# Substitutions in a minibinder against a Planctomycetia STAS domain

The starting design was a 69-residue minibinder that lay against its target, a STAS domain-containing protein from Planctomycetia, with two helices and a basic N-terminal loop. Both the structures and the outcomes described here come from computation, with no affinity measured.

Target sequence: MLNVQTVGSVNVIKVRSALQDECLANARKTVQDCLDKRRFWLILNLHDCPLINSQGLEFIVDSQQDCLARGGRLVVAEPQPLTSEILGVTGIDEQVAVYRDMRGALSDFAR

Starting design: MRRRRLKRIDWKELGEVFLRAIEEVENEEEEEKLEEALESFRGFFEEEKEKKAFEELEEVLEKKRRRRR

Computed backbone of the complex, before any changes:
């Protein structure tokens, strides 16, 4: 399940289940909808996302690239411990900024 | 320019992360989801040594499942 909340110029996408299958399909649609509305500053909040598979990681990379292509960017916030380890092992955290909390993630866009 | 997907993955490190997570889970449904997620990474193991090691890891997970019933 997904929730989108606007904080200033930033859209916060909260993922509330494992980022796979139907949730992932909904996440892809959600990001595309943001881009269609010219919202290119995105935070993907994974606080309530217990698991991510390889397709979920590809989604993160692709979405970041789509934002970059439009002059914005996507960052990840509040990954659970397992997700944080997966992001590190796969090298995603070298391509996409990852923050422990929303304060850090929002501050990234304030610069 | 070639689109970046996942970087070359250290299969041993990834396997250890998933194995530790699976050992901490008491629920068979969650264990199965973790195993499915690990399986999704199989296509990124291109060398035969890595594929065989991945298969060995899956055998450890299956043995663990049997002991839990």
């Amino acid at each position: 399940m997904l929730n989108v909340q606007t904080v200033g110029s930033v859209n916060v996408i909260k993922v509330r289940s494992a980022l796979q299958d139907e949730c992932l399909a909904n996440a892809r649609k959600t990001v595309q909808d943001c881009l269609d509305k010219r919202r290119f500053w995105l935070i993907l909040n994974l606080h309530d996302c217990p698991l991510i598979n390889s397709q979920g990681l590809e989604f993160i990379v692709d979405s970041q690239q789509d934002c970059l292509a439009r002059g914005g960017r996507l960052v990840v916030a509040e990954p659970q411990p397992l997700t944080s380890e997966i992001l590190g092992v796969t090298g995603i955290d070298e391509q996409v900024a990852v923050y422990r909390d929303m304060r850090g993630a929002l501050s990234d866009f304030a610069r | 320019m070639r689109r970046r997907r996942l970087k070359r993955i250290d299969w041993k490190e990834l396997g250890e992360v998933f194995l530790r997570a699976i050992e901490e889970v008491e629920n068979e449904e969650e264990e199965e989801k973790l195993e499915e997620a690990l399986e999704s990474f199989r296509g990124f193991f291109e060398e035969e040594k890595e594929k065989k090691a991945f298969e060995e890891l899956e055998e450890v997970l299956e043995k663990k499942r049997r002991r839990r019933r």

Binder helix 1 followed the target helix bearing L82, E85, I86 and V89. Helix 2 crossed the target's loop at L51 and N53 and the helix turn at S54 and L57. The binder's N-terminal loop laid L6 against target L57 and I92, while its R5 paired with target E58 and D62, and its K7 with target E94. Each variant was compared with the working design, the best one up to that point.

## V17→I

V17→I, in helix 1, left predicted binding unchanged. Valine packed against target E85, and the slightly longer isoleucine reached V89 as well, while binder R5 picked up target V61. The added contacts brought no clear benefit, and valine stayed.

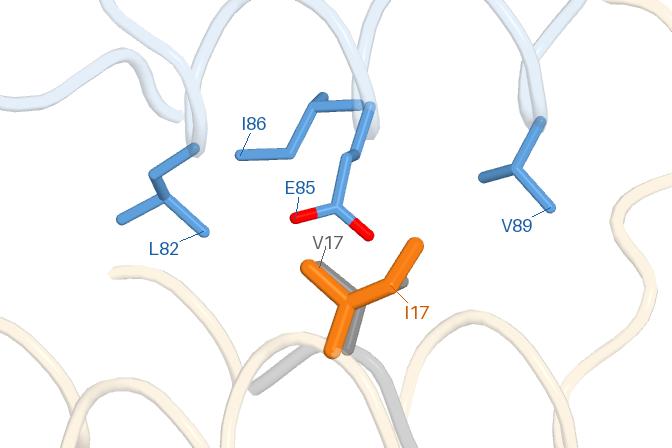
V17→I near target L82, E85, I86 and V89, with the old side chain gray, the new one orange and target residues blue. Here and below, any dashes link polar atoms that lie close in one sampled model; the text goes by what most predictions agree on, which may be fewer bonds.

## F18→M, A37→L and S40→V

Combining F18→M in helix 1 with A37→L and S40→V in helix 2 reduced predicted binding, and the variant could not be placed reliably. Binder F18 had rested on target I86, A37 on L51, and S40 had hydrogen-bonded to S54. Valine has no hydroxyl to offer and leucine needs more room than alanine, but no single substitution could be blamed.

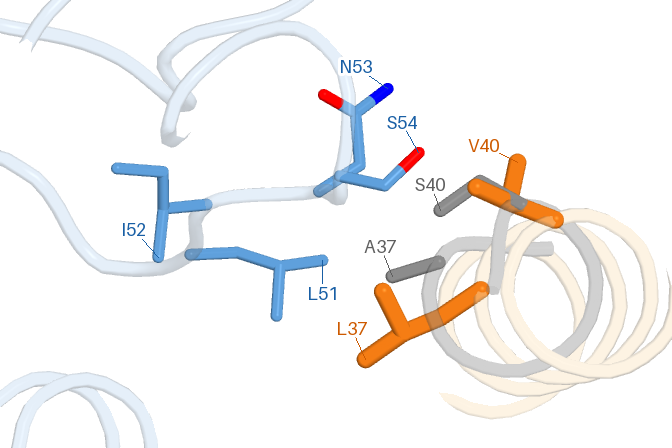
A37→L and S40→V laid onto the earlier pose, beside target L51, I52, N53 and S54.

## R3→K, L14→V and F41→N

With R3→K in the loop, L14→V in helix 1 and F41→N in helix 2, predicted binding was greatly reduced. No dependable pose emerged. Binder R3 had made no steady contact, whereas L14 had covered target V89 and F41 had lain across N53, S54 and L57. Shrinking both hydrophobic side chains was the likelier cause, though their shares could not be separated.

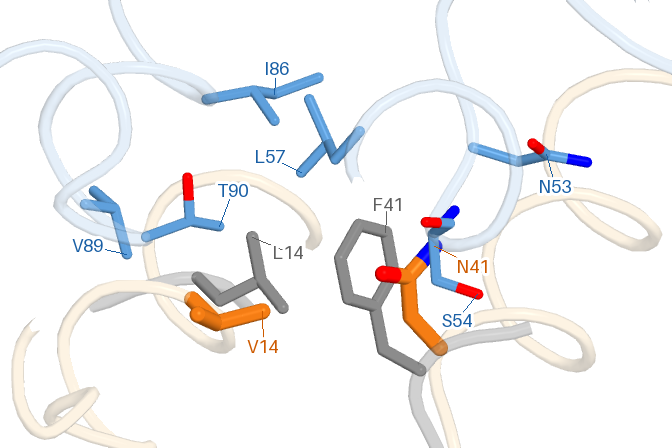
F41→N and L14→V laid onto the earlier pose, with target N53, S54, L57, I86, V89 and T90.

## S40→M

On its own, S40→M in helix 2 sharply reduced predicted binding and left the binder's placement uncertain. The serine had packed against target N53 and hydrogen-bonded to both the backbone and the side chain of S54. Methionine lacks the hydroxyl and was probably too long for so close an approach.

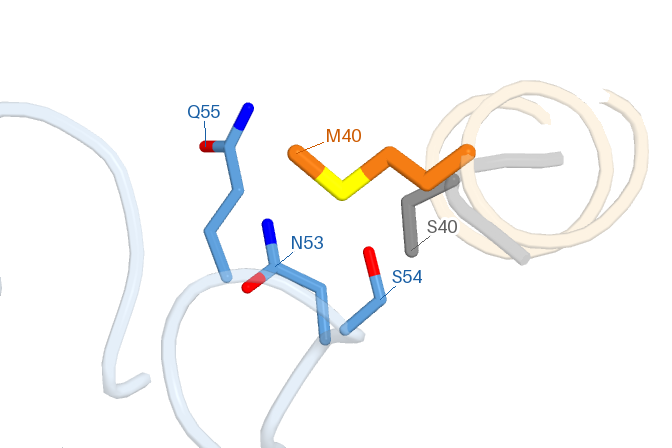
S40→M laid onto the earlier pose, next to target N53, S54 and Q55.

## D10→A, K33→Q and E36→N

Predicted binding improved with D10→A in helix 1 together with K33→Q and E36→N in helix 2. Binder residue 10 only grazed target V89, before and after. K33 had brushed target L51, and the glutamine also came lightly against A18, Q20 and P50. N36 just reached target Q20, where the glutamate had made no steady contact.

Neutral side chains may have been easier to accommodate at this edge of the interface, but such faint contacts did not establish which substitution mattered. All three entered the working design.

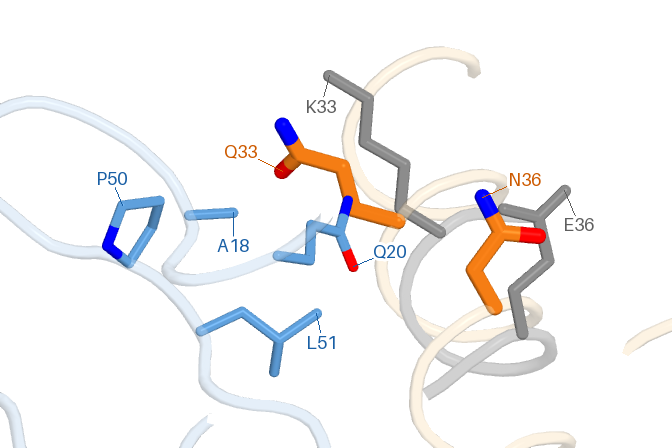
K33→Q and E36→N beside target A18, Q20, P50 and L51.

## R20→Y

R20→Y, in helix 1, greatly reduced predicted binding, and no reliable complex was obtained. The arginine had formed a salt bridge with target E85. Tyrosine cannot supply that positive charge, and its rigid ring may also have fitted poorly.

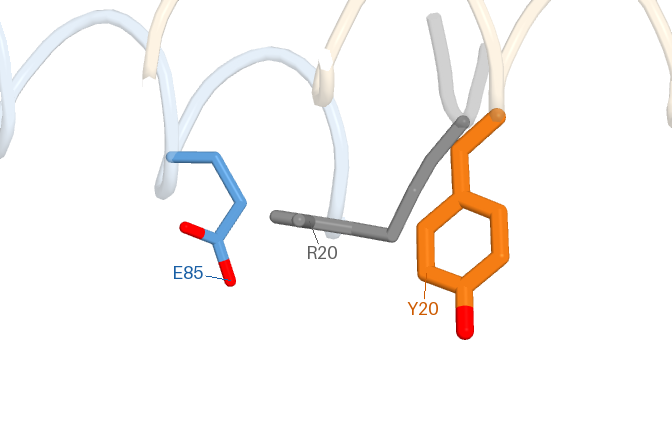
R20→Y and target E85.

## R5→K

The loop substitution R5→K reduced predicted binding. Arginine had been paired with target E58. Lysine instead packed on V61 and hydrogen-bonded to Q65, with its backbone bonding to Q95, while binder F44 regained contact with target S54. Keeping the charge did not keep the salt bridge, perhaps because lysine's amine lacks the reach and breadth of a guanidinium group.

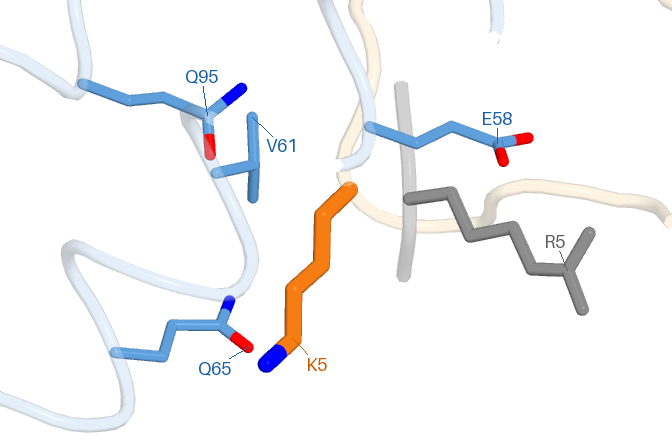
R5→K among target E58, V61, Q65 and Q95.

## R20→Q

Predicted binding was reduced by R20→Q in helix 1. The shorter, neutral glutamine gave up the salt bridge to target E85 and found no steady partner. Taken with the tyrosine variant, this suggested that the position needed a positive charge and that polarity alone was insufficient.

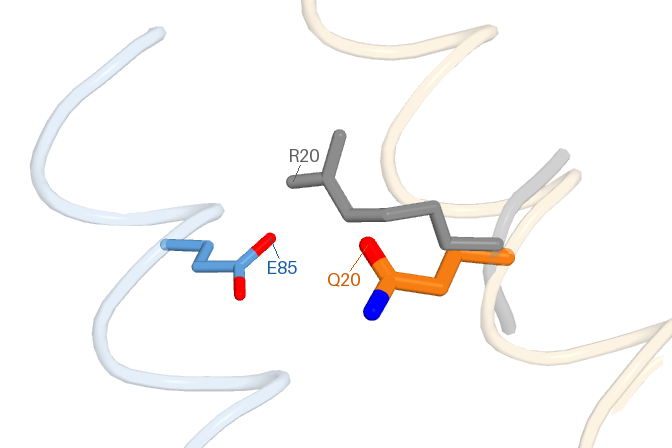
R20→Q and target E85.

## A21→G

A large reduction in predicted binding followed A21→G in helix 1. The alanine methyl had packed against target L82, and glycine lost that contact. New contacts from binder K7 to target T90 and G91, and from binder F44 to S54, did not compensate. Glycine's low helix propensity may have added to the cost.

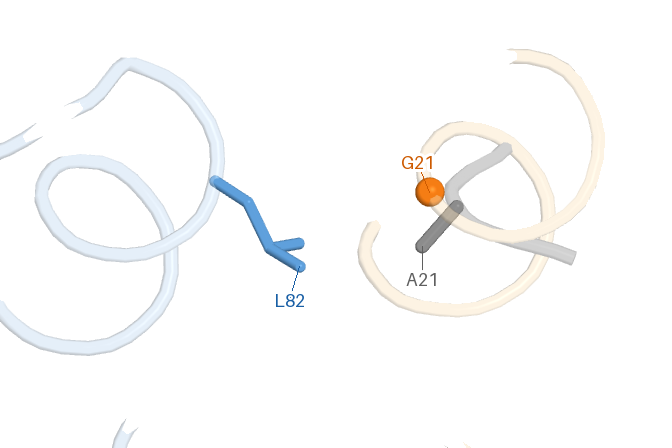
A21→G and target L82.

## L6→V, A37→W and F41→T

The variant carrying L6→V in the loop and A37→W and F41→T in helix 2 showed greatly reduced predicted binding, with no trustworthy pose. Binder L6 had touched target I92, A37 had sat against L51 and N53, and F41 had covered N53, S54 and L57. Tryptophan might have crowded the target's loop while the smaller replacements left gaps, but these effects were not tested separately.

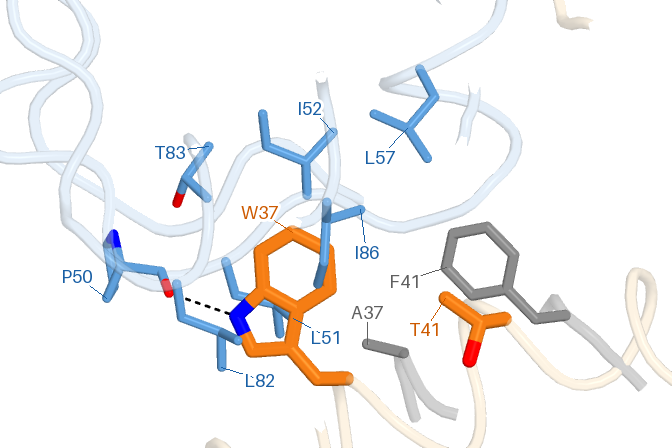
A37→W and F41→T with target P50, L51, I52, L57, L82, T83 and I86.

## E13→D

Shortening a helix 1 side chain with E13→D reduced predicted binding. Both residues packed against target V89, and binder F44 gained contact with target S54, so the contacts did not explain the result. Aspartate's poorer helix propensity was one possibility.

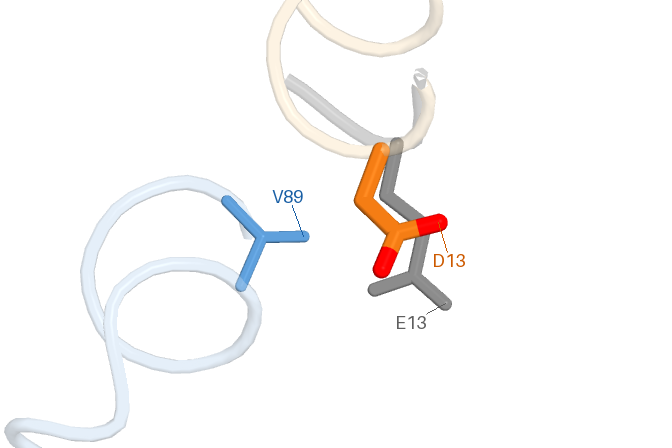
E13→D and target V89.

## F41→Y

F41→Y, in helix 2, improved predicted binding. The ring kept its packing against target N53, S54 and L57, and the tyrosine added a hydrogen bond to the backbone of I52. Its hydroxyl presumably satisfied an exposed peptide group in the target's loop without sacrificing hydrophobic contact.

Nearby, binder F18 now packed on target L51, binder N36 hydrogen-bonded to target D21, and binder F44 met target S54. Y41 joined the working design.

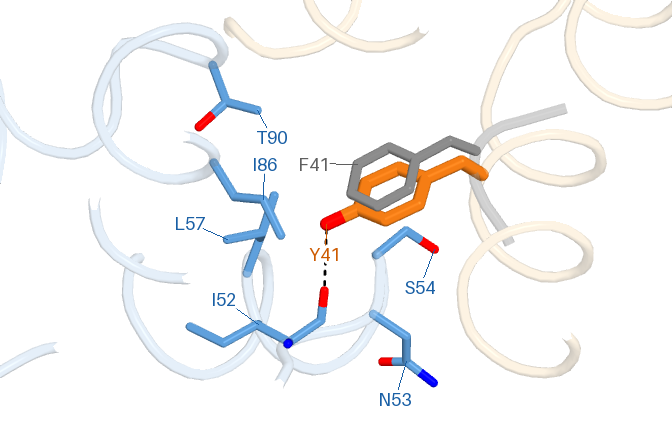
F41→Y with target I52, N53, S54, L57, I86 and T90.

## R2→S

Predicted binding was unchanged by R2→S, near the tip of the N-terminal loop. Arginine had no steady partner, and serine only skimmed target E58 and D62, although binder L6 gained contact with E58. The position appeared peripheral, and R2 was retained.

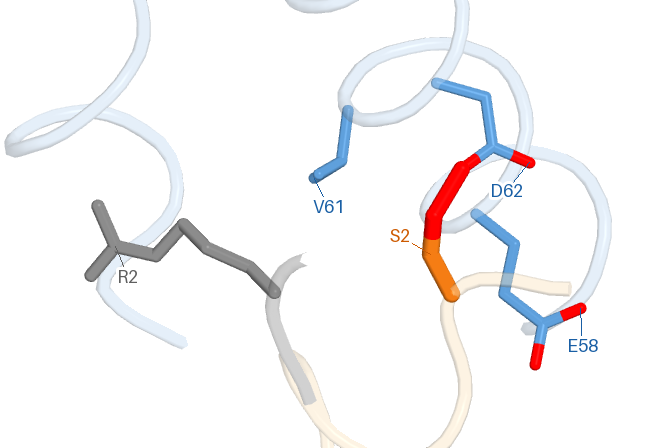
R2→S near target E58, V61 and D62, with the old binder laid onto the new pose.

## A21→Q

With A21→Q in helix 1, predicted binding was reduced. Glutamine still packed against target L82, so no lost contact accounted for it. Since glycine had also done worse, the likely preference was for a small nonpolar group facing this leucine.

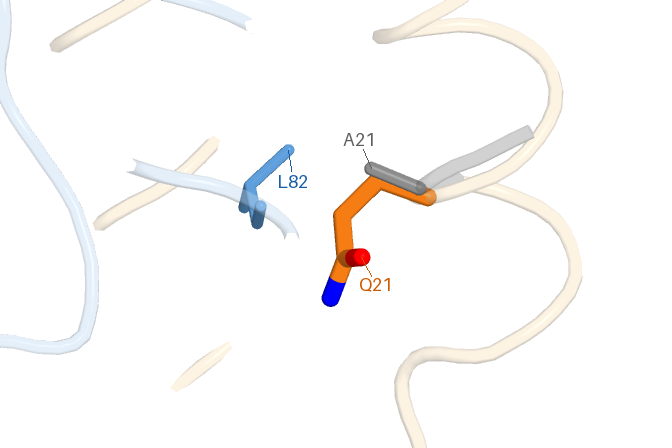
A21→Q and target L82.

## L6→Q

L6→Q, in the loop, reduced predicted binding. Leucine had lain against target L57 and I92, whereas glutamine held no steady contact, and binder F18 also lost target L51. A polar amide was probably a poor match for this aliphatic patch.

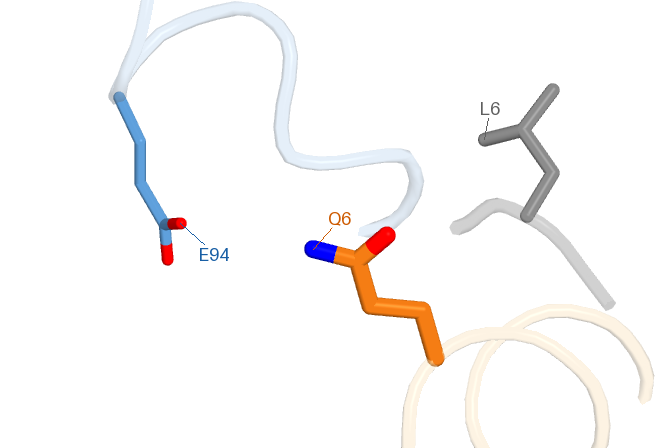
L6→Q near target E94, with the old binder laid onto the new pose.

## R4→L

The loop substitution R4→L improved predicted binding. Arginine had made no steady contact, but leucine packed against target L57 and E58. Neighbouring binder R3 now lay against target D62 and Q65 and hydrogen-bonded to the D62 backbone, while binder I9 lost target T90. A hydrophobic anchor probably helped seat the loop along this target helix. L4 was carried into the working design.

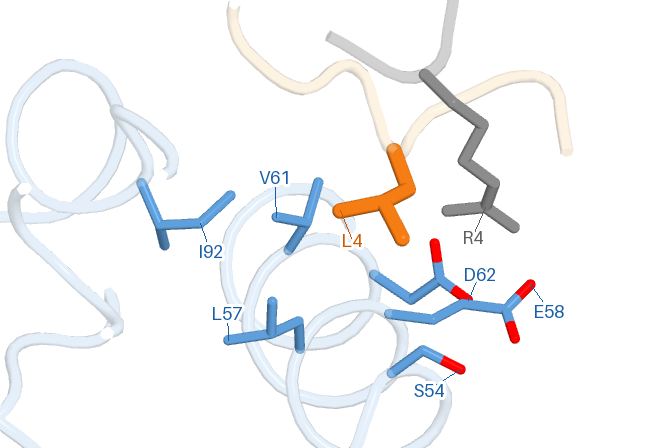
R4→L with target S54, L57, E58, V61, D62 and I92.

## R20→W, A21→K and Q33→E

Together, R20→W and A21→K in helix 1 and Q33→E in helix 2 greatly reduced predicted binding, leaving no convincing placement. The original residues had contacted target E85, L82 and A18, respectively. Losing the arginine and enlarging the alanine had each been unfavorable before, so the result said little about Q33→E itself.

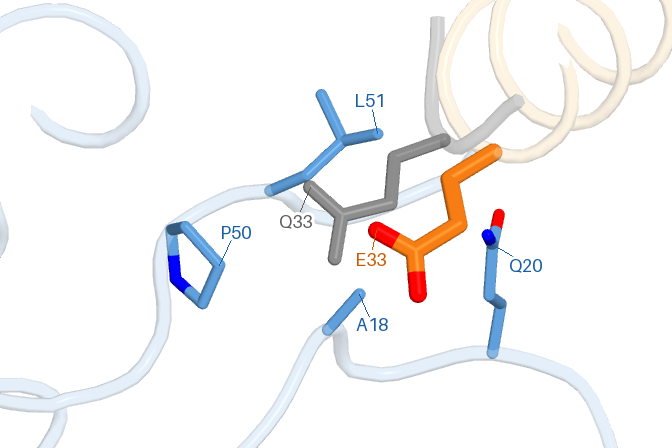
Q33→E near target A18, Q20, P50 and L51.

## S40→T, Y41→F and F44→Y

Predicted binding was greatly reduced by S40→T, Y41→F and F44→Y, all in helix 2. Threonine kept the serine's contacts with target N53 and S54. Phenylalanine kept the ring packing but lost the bond to the target's I52 backbone, and Y44 only grazed target S54, where F44 had packed. Binder F18 gained target I86, while the distant binder R3 lost D62 and a salt bridge to D66.

Reversing the earlier gain at position 41 plausibly contributed, but the other two substitutions could not be judged individually.

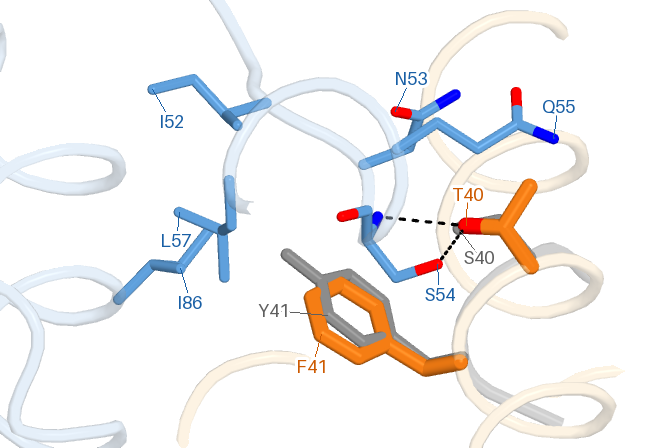
Y41→F and S40→T with target I52, N53, S54, Q55, L57 and I86.

## The final design and what the target favored

The best design carried R4→L, D10→A, K33→Q, E36→N and F41→Y. Its predicted binding was greatly improved over the start, and its interface was modelled with confidence.

Final design: MRRLRLKRIAWKELGEVFLRAIEEVENEEEEEQLENALESYRGFFEEEKEKKAFEELEEVLEKKRRRRR

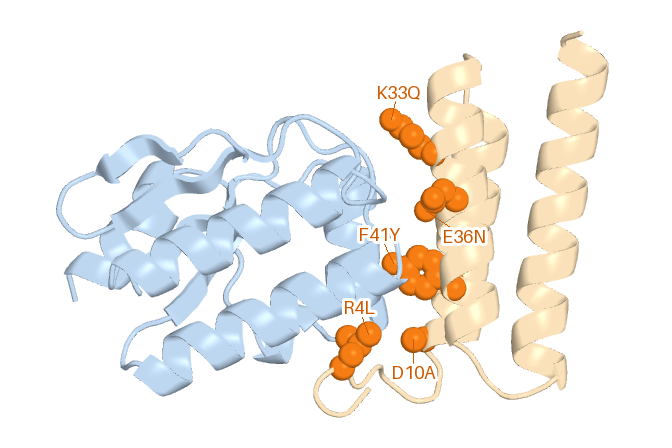
The final complex, with the target pale blue, the binder pale orange and side chains that differ from the start as orange spheres.

On binder helix 2, the predictions favored a small hydroxyl-bearing residue at 40, against target N53 and S54, and tyrosine at 41, covering L57 while bonding to the I52 backbone. Neutral amides at binder 33 and 36 suited the edge near target A18, Q20 and D21, although their benefit was seen only jointly with A10.

On helix 1, they favored arginine at 20 for target E85, alanine at 21 for L82, and glutamate over aspartate at 13, beside V89. Binder L14, V17 and F18 supplied hydrophobic packing on target I86, V89 and L51, with isoleucine tolerated at 17. In the binder's loop, leucines were preferred at 4, against target L57 and E58, and at 6, which finally rested on T90. Arginine was preferred to lysine at 5, though its salt bridges did not persist in the final model.

The predictions argued against methionine at binder 40, a neutral residue at 20, glycine or a long polar side chain at 21, and glutamine at 6. Combinations that enlarged binder A37 or removed the ring at 41 also fared poorly, so the modelled preference was for small residues where the helices approached the target most closely, flanked by larger hydrophobic ones.